A methionine, flexible and oily, sits on a helix of the target, a CHAT domain-containing protein from Bacteroidales, in a patch it shares with tyrosines, arginines and acidic residues. A minibinder was changed round by round against this protein, and each variant was compared with the baseline, the best design up to that point. All structures and all gains or losses in binding were computed, and none was checked by measurement.

Target sequence: MNKRLLILKACGSSDEPHECNGICEQAQLYGIESVCKCVRDNENLESILYSHGLFDYIYLSDHGNSEGFASEDEKVNMSWQKLAMLLCQSKCMNEDSILMLSCCRGGLMEVAYDIFLTCQKICYVLGPRQSLTSADMHICFGIFLYNMEMRRVDPVVACEKIKLATDQRFSCYDREEESISLSNYREMHWGYE

Starting binder, for which no reliable bound position was found: MKNIAKALERKAEKLVDNRDKMSPSEIEDAIEELEEFMSIFGVSLGNLSPEVREEIEEIIAEN

A model of the two together, with the target as the first chain:
């Protein structure tokens, strides 16, 4: 039974096709069925999420910060909370799905926390804590996928392999390990209803 | 949770417990993650137990 990867090319940068096509080809070598889509705008992103079934990995290529992500032409422009809401509503994720954020600073702790609090089905959020080039993104996420599929390690361990091999600052947040912090984050930053 | 100091303690303890198996680059990354946590929640090394605080301060000073 093959795992499935959705690749969302939402940035519009000149190097994005090289990065994302490379991940697609590499995933294929690991027996992962890849669905790779160009995202034109927010409505198109939503349509893609509803249209292609269930995935074990979701890879988002975009420009990012602590609040959200946006394409170069800003036709894709969305908060992390809105993305998480769409992922949850579209039901495009299998159990233990991993959200892979190929977005500058997509690995900030507050990004993962906003996502976890919005969508209970997301168990792992992976991304860099700094700005990285498409070349860096490609090799880092490639190392992650290799370790997940060929070495069969936990997502957090696979992320440690990224850091060991590249010295890039990457984080993989595990919802269960963050449970105490999530409760405090919700109270401090989201308020309570 | 009202006990963010406990969550800070857990993260600091992981660094202390694993430091002997970590490269200098891995230690720097872990310190950065701990600093990020402290910034987000408005806490500091002063919120750690004395024993863990001393070990973390030693790790920071050595790195």
């Amino acid at each position: 039974m093959n795992k499935r990867l959705l690749i969302l090319k939402a940035c519009g940068s000149s190097d994005e096709p090289h990065e994302c096509n490379g991940i697609c080809e590499q995933a294929q070598l690991y027996g992962i069925e890849s669905v790779c889509k160009c995202v034109r705008d927010n409505e198109n992103l939503e349509s893609i999420l509803y249209s292609h079934g269930l995935f074990d990995y979701i890879y988002l290529s975009d420009h990012g910060n602590s609040e959200g992500f946006a394409s170069e032409d800003e036709k894709v422009n969305m908060s992390w909370q809105k993305l998480a809401m769409l992922l949850c509503q579209s039901k495009c994720m299998n159990e233990d799905s991993i959200l892979m954020l190929s977005c500058c600073r997509g690995g900030l702790m507050e990004v993962a926390y906003d996502i976890f609090l919005t969508c209970q089905k997301i168990c792992y959020v992976l991304g860099p804590r700094q700005s990285l080039t498409s070349a860096d993104m490609h090799i880092c996420f490639g190392i992650f996928l290799y370790n997940m599929e060929m070495r069969r390690v936990d997502p957090v361990v696979a992320c440690e392999k990224i850091k060991l091999a590249t010295d890039q600052r990457f984080s993989c947040y595990d919802r269960e390990e963050e449970s105490i912090s999530l409760s405090n984050y919700r109270e401090m930053h989201w308020g309570y209803e | 949770m009202k006990n963010i100091a406990k969550a800070l303690e857990r993260k600091a303890e992981k660094l202390v417990d694993n430091r002997d198996k970590m490269s200098p680059s891995e230690i720097e990354d872990a310190i950065e993650e701990l600093e990020e946590f402290m910034s987000i929640f408005g806490v500091s090394l002063g919120n750690l137990s004395p024993e863990v605080r001393e070990e973390i301060e030693e790790i920071i000073a050595e790195n």

## Round 1: Ser25Ala

The Ser25Ala substitution was predicted to be neutral with respect to affinity. The new alanine, on binder helix 2, rested against target Asp167, but a methyl group probably had little to offer a carboxylate. Ser25 stayed.

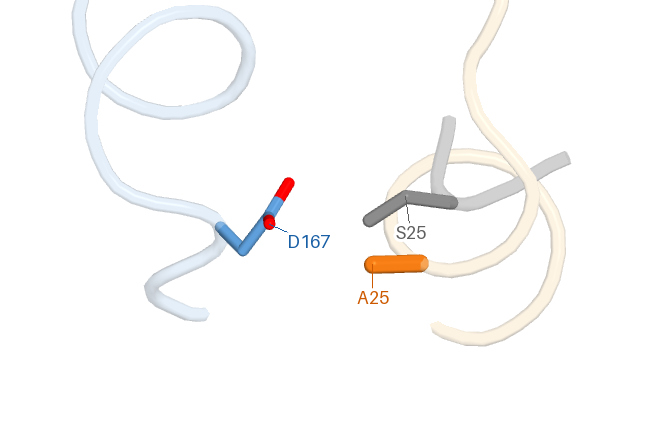
Ser25Ala beside target Asp167, with the old side chain in gray, the new one in orange and the target in blue. In every panel, a dashed line is a polar contact in that particular model; the text goes by what most predictions agree on, which may be fewer bonds.

## Round 2: Lys2Ser

Upon Lys2Ser, the complex was predicted to form about as readily. The serine, on binder helix 1, found no lasting partner on the target, and the starting design remained the baseline.

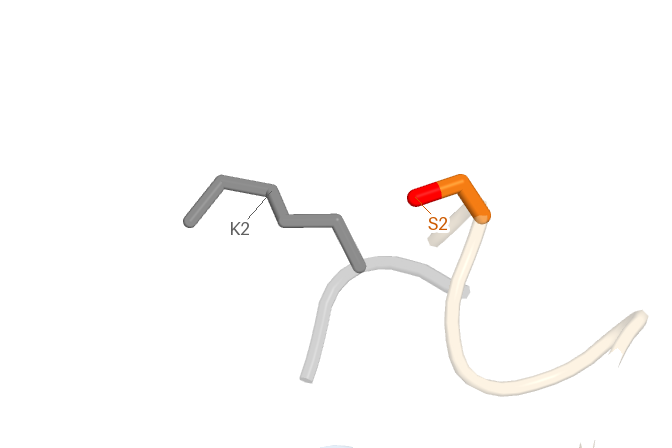
Lys2Ser, with the old binder laid onto the new pose and no target residue near enough to draw.

## Round 3: Glu33Gln

The computed effect of Glu33Gln on binding was an improvement. The previously unplaced binder now set Gln33, on helix 2, against target Arg129. Glutamine keeps glutamate's length without its charge, so this spot may have suited a neutral amide, despite the arginine nearby. The change was kept.

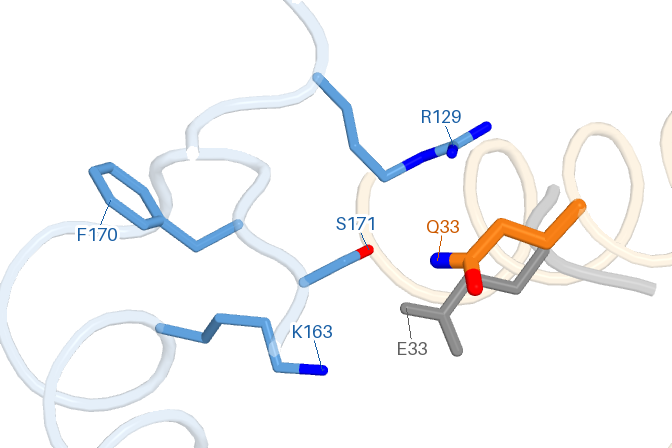
Glu33Gln with target Arg129, Lys163, Phe170 and Ser171.

## Round 4: Phe37Gln

The Phe37Gln substitution greatly reduced predicted affinity. Phe37, on binder helix 2, had lain against target Met109, and with glutamine the binder could no longer be placed reliably. Aromatic rings pair well with methionine, and a polar amide was probably a poor replacement. Phe37 stayed.

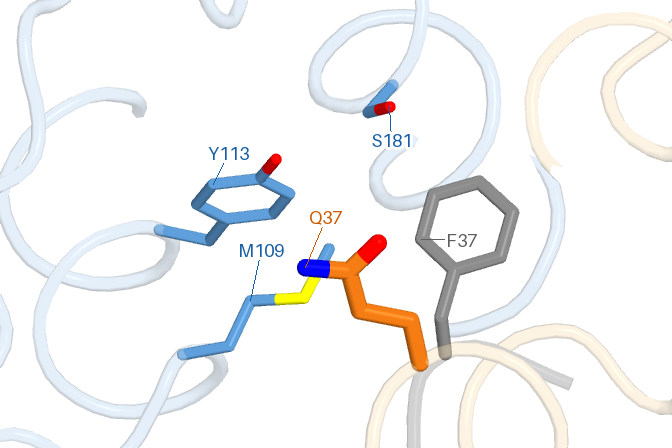
Phe37Gln with target Met109, Tyr113 and Ser181.

## Round 5: Arg10Lys/Asn47Asp

Upon Arg10Lys/Asn47Asp, the modelled complex formed more readily. Lys10 on binder helix 1 only grazed target Glu177, as the arginine had, and loop position 47 had no stable partner before or after. These contacts did not explain the gain, and neither change could be credited alone. Both entered the baseline.

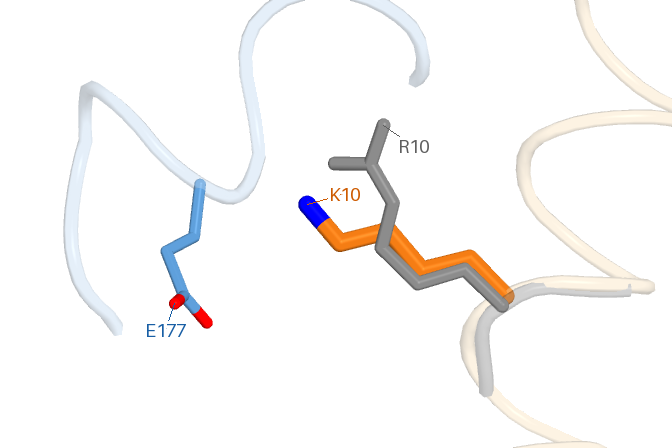
Arg10Lys beside target Glu177.

## Round 6: Lys11Glu

The predicted effect of Lys11Glu on binding was a large reduction. Lys11, on binder helix 1, had formed a salt bridge with target Glu178, whereas the variant had no dependable pose. Reversing the charge likely turned attraction into repulsion. The lysine was retained.

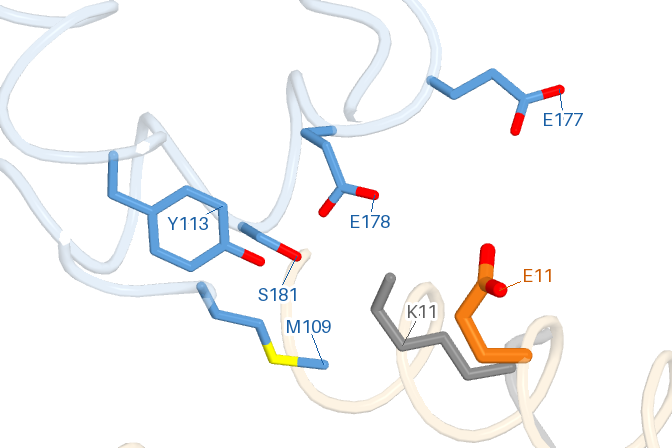
Lys11Glu laid onto the earlier design's pose, with target Met109, Tyr113, Glu177, Glu178 and Ser181.

## Round 7: Met1Phe

The Met1Phe substitution reduced computed affinity. The binder's first residue had brushed target Asn184 and Glu187, while phenylalanine made no persistent contact. The stiffer ring may have fitted less easily, though such faint contacts were thin evidence. Met1 stayed.

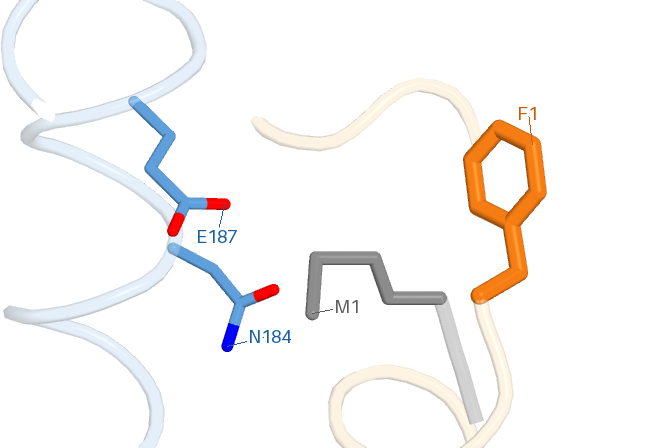
Met1Phe with target Asn184 and Glu187.

## Round 8: Asp29Asn

Upon Asp29Asn, the complex was expected to form less readily. Asp29, on binder helix 2, had made a salt bridge with target Arg129 and leaned on target Arg169. Asparagine kept the Arg169 contact but offered Arg129 only a hydrogen bond. A new hydrogen bond from binder Gln33 to target Ser171 apparently did not repay the lost charge, and the change was dropped.

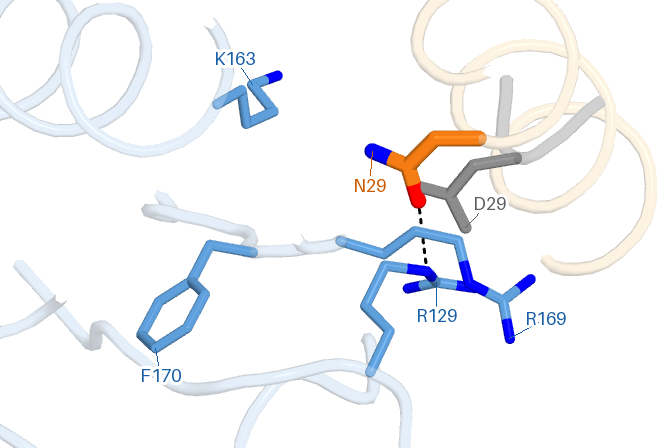
Asp29Asn with target Arg129, Lys163, Arg169 and Phe170.

## Round 9: Ile4Val/Phe37Met

The modelled effect of Ile4Val/Phe37Met on binding was a steep reduction. Ile4 on binder helix 1 had touched target Asn184, and binder Phe37 had met target Met109, but the variant had no trustworthy placement. Either the shorter valine or the missing ring could have loosened the fit. Neither was kept.

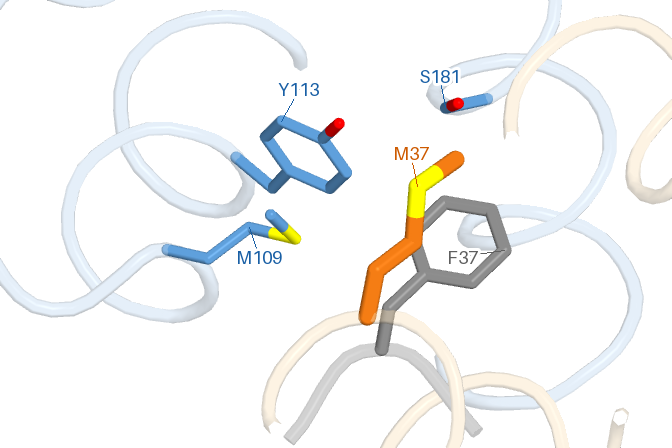
Phe37Met with target Met109, Tyr113 and Ser181.

## Round 10: Asp29Glu

The Asp29Glu substitution lowered predicted affinity. Glutamate lay against target Arg129 and Arg169 but lost the salt bridge, although binder Gln33 again gained a hydrogen bond to target Ser171. Together with round 8, this suggested that the position needed both a negative charge and aspartate's short reach. Asp29 stayed.

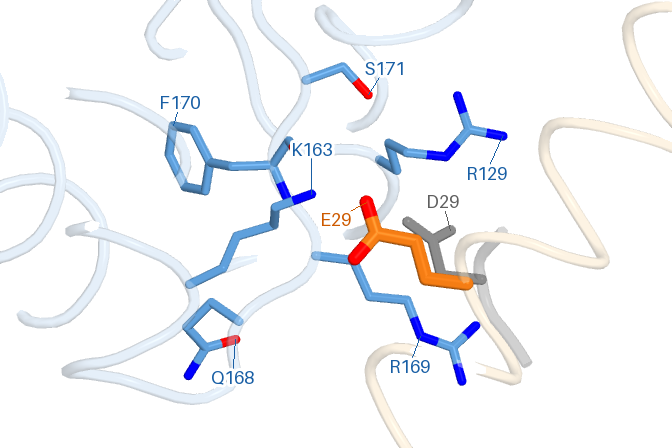
Asp29Glu among target residues including Arg129, Lys163, Arg169 and Ser171.

## Round 11: Gln33His/Phe37Leu

Upon Gln33His/Phe37Leu, the computed complex formed far less readily. Both original binder residues had touched target Met109, with Gln33 also reaching target Arg129. The variant could not be positioned with confidence and was discarded. Every replacement of Phe37 so far had fared badly, hinting that its ring mattered, though histidine may have contributed here.

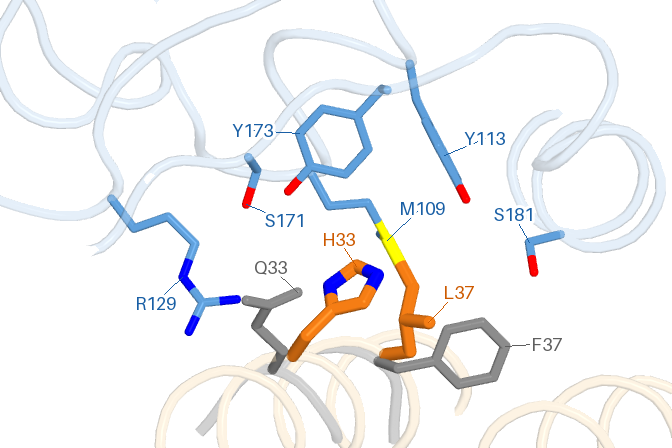
Gln33His/Phe37Leu with target Met109, Tyr113, Arg129, Ser171, Tyr173 and Ser181.

## Round 12: Glu32Asp

Judged against the baseline, the predicted effect of Glu32Asp on binding was an improvement. Glu32, on binder helix 2, had formed a salt bridge with target Arg169, while the shorter aspartate merely skimmed target Arg129. That exchange left the gain unexplained. Asp32 was carried forward.

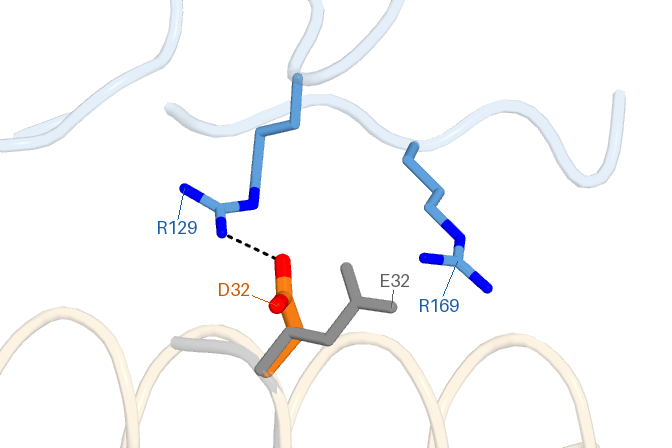
Glu32Asp with target Arg129 and Arg169.

## Round 13: Asn3Lys/Glu36Asp

The Asn3Lys/Glu36Asp substitutions sharply reduced modelled affinity. Glu36, on binder helix 2, had nestled against target Met109, hydrogen-bonded to its backbone and formed a salt bridge with target Arg129. Aspartate kept only the bridge. On binder helix 1, Asn3 had lightly touched target Ile180 and Asn184, and lysine grazed just Ile180.

Elsewhere, binder Ser23, Gln33 and Ile40 lost contact with target Asp167, Met109 and Glu110, respectively. A new salt bridge from binder Asp29 to target Lys163 seemingly could not compensate. Both changes were dropped, their separate shares unresolved.

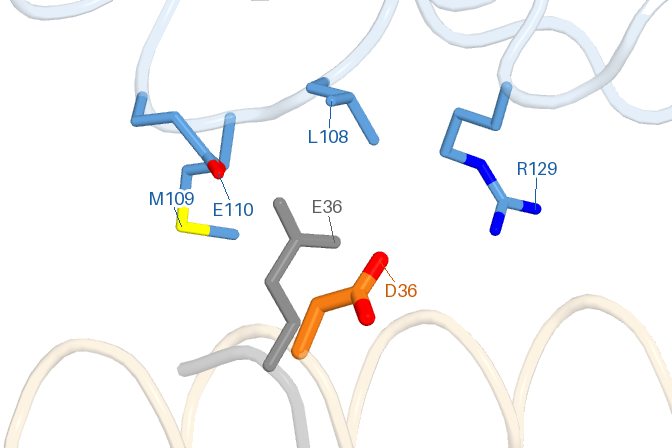
Glu36Asp with target Leu108, Met109, Glu110 and Arg129.

## Round 14: Glu26Ala

Upon Glu26Ala, the complex was predicted to form more readily. Glu26, on binder helix 2, had held its negative charge near target Glu160. Alanine only brushed target Asp167, and binder Asn3 settled against target Ile180. Relief of charge repulsion was the likely benefit, and Ala26 joined the baseline.

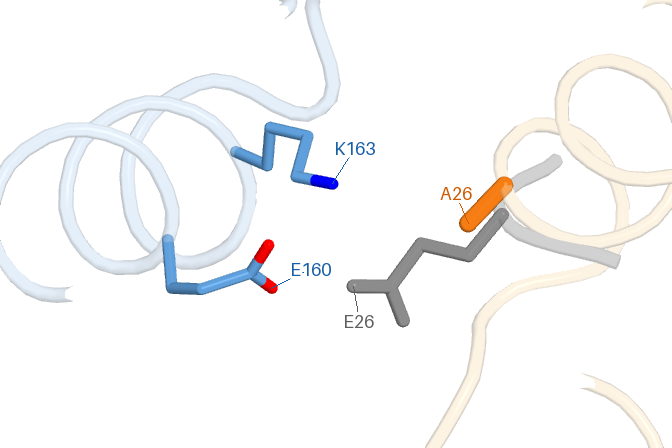
Glu26Ala with target Glu160 and Lys163.

## Round 15: Glu36Asp

The computed effect of Glu36Asp alone was a reduction in binding. The salt bridge with target Arg129 survived, but the packing and backbone hydrogen bond at target Met109 disappeared, and binder Ile40 parted from target Glu110. Aspartate seemed too short to serve both Arg129 and Met109, so Glu36 stayed.

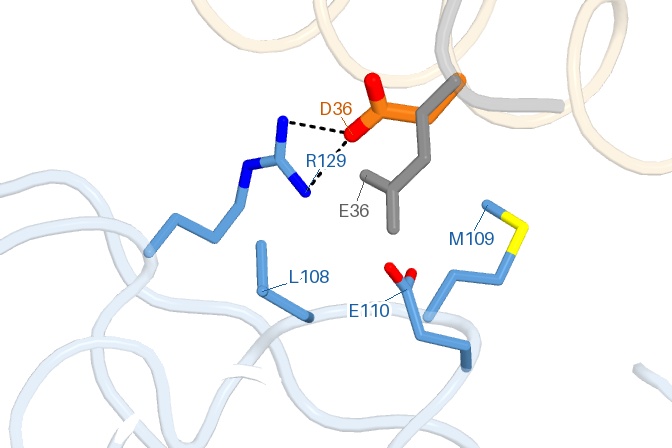
Glu36Asp beside target Leu108, Met109, Glu110 and Arg129.

## Round 16: Glu28Leu/Glu36Asp

The Glu28Leu/Glu36Asp substitutions greatly reduced expected affinity. Binder Asp36 again missed target Met109. Leu28, on binder helix 2, traded glutamate's salt bridge with target Arg169 for a faint touch, while binder Asp32 gained a bridge to target Arg129. The loss exceeded that of Glu36Asp alone on the same baseline, suggesting that Glu28's charge mattered too. Neither change was kept.

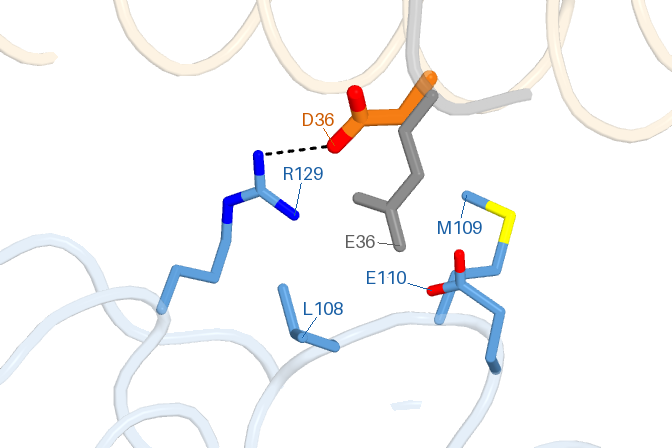
Glu36Asp near target Leu108, Met109, Glu110 and Arg129.

## The final design and what the target favored

The best design carried Arg10Lys/Glu26Ala/Glu32Asp/Glu33Gln/Asn47Asp. It had a confidently modelled interface and was predicted to bind far better than the start.

Final sequence: MKNIAKALEKKAEKLVDNRDKMSPSAIEDAIDQLEEFMSIFGVSLGDLSPEVREEIEEIIAEN

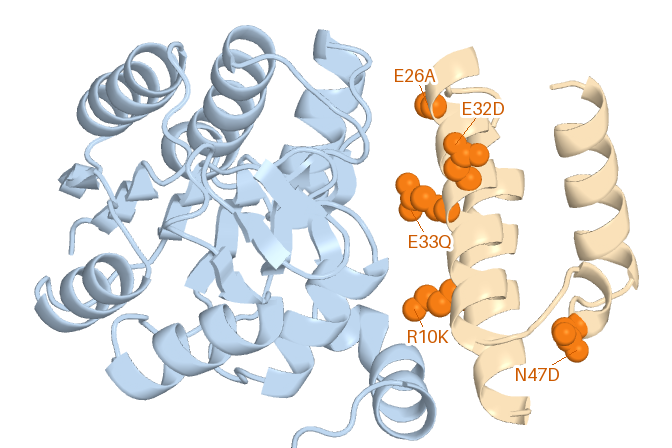
The whole final complex, with the target in pale blue, the binder in pale orange and side chains that differ from the start as orange spheres.

Around target Met109, the predictions favored a binder with an aromatic ring at position 37, a neutral amide at 33 and a glutamate at 36 long enough to reach both the Met109 backbone and target Arg129. Binder Ile40 and Phe41, never varied, extended this packing toward target Tyr113, Tyr185 and Met188.

Facing target Arg129 and Arg169, they favored binder acids of particular lengths: glutamate at 28 and aspartate at 29 and 32. In the final model, Asp32 did form a salt bridge with target Arg169. Where the target was acidic, they preferred binder Lys11 opposite Glu178 and a small, uncharged Ala26 near Glu160. They argued against placing acids at those two positions, removing the ring at 37, or treating aspartate and glutamate as interchangeable.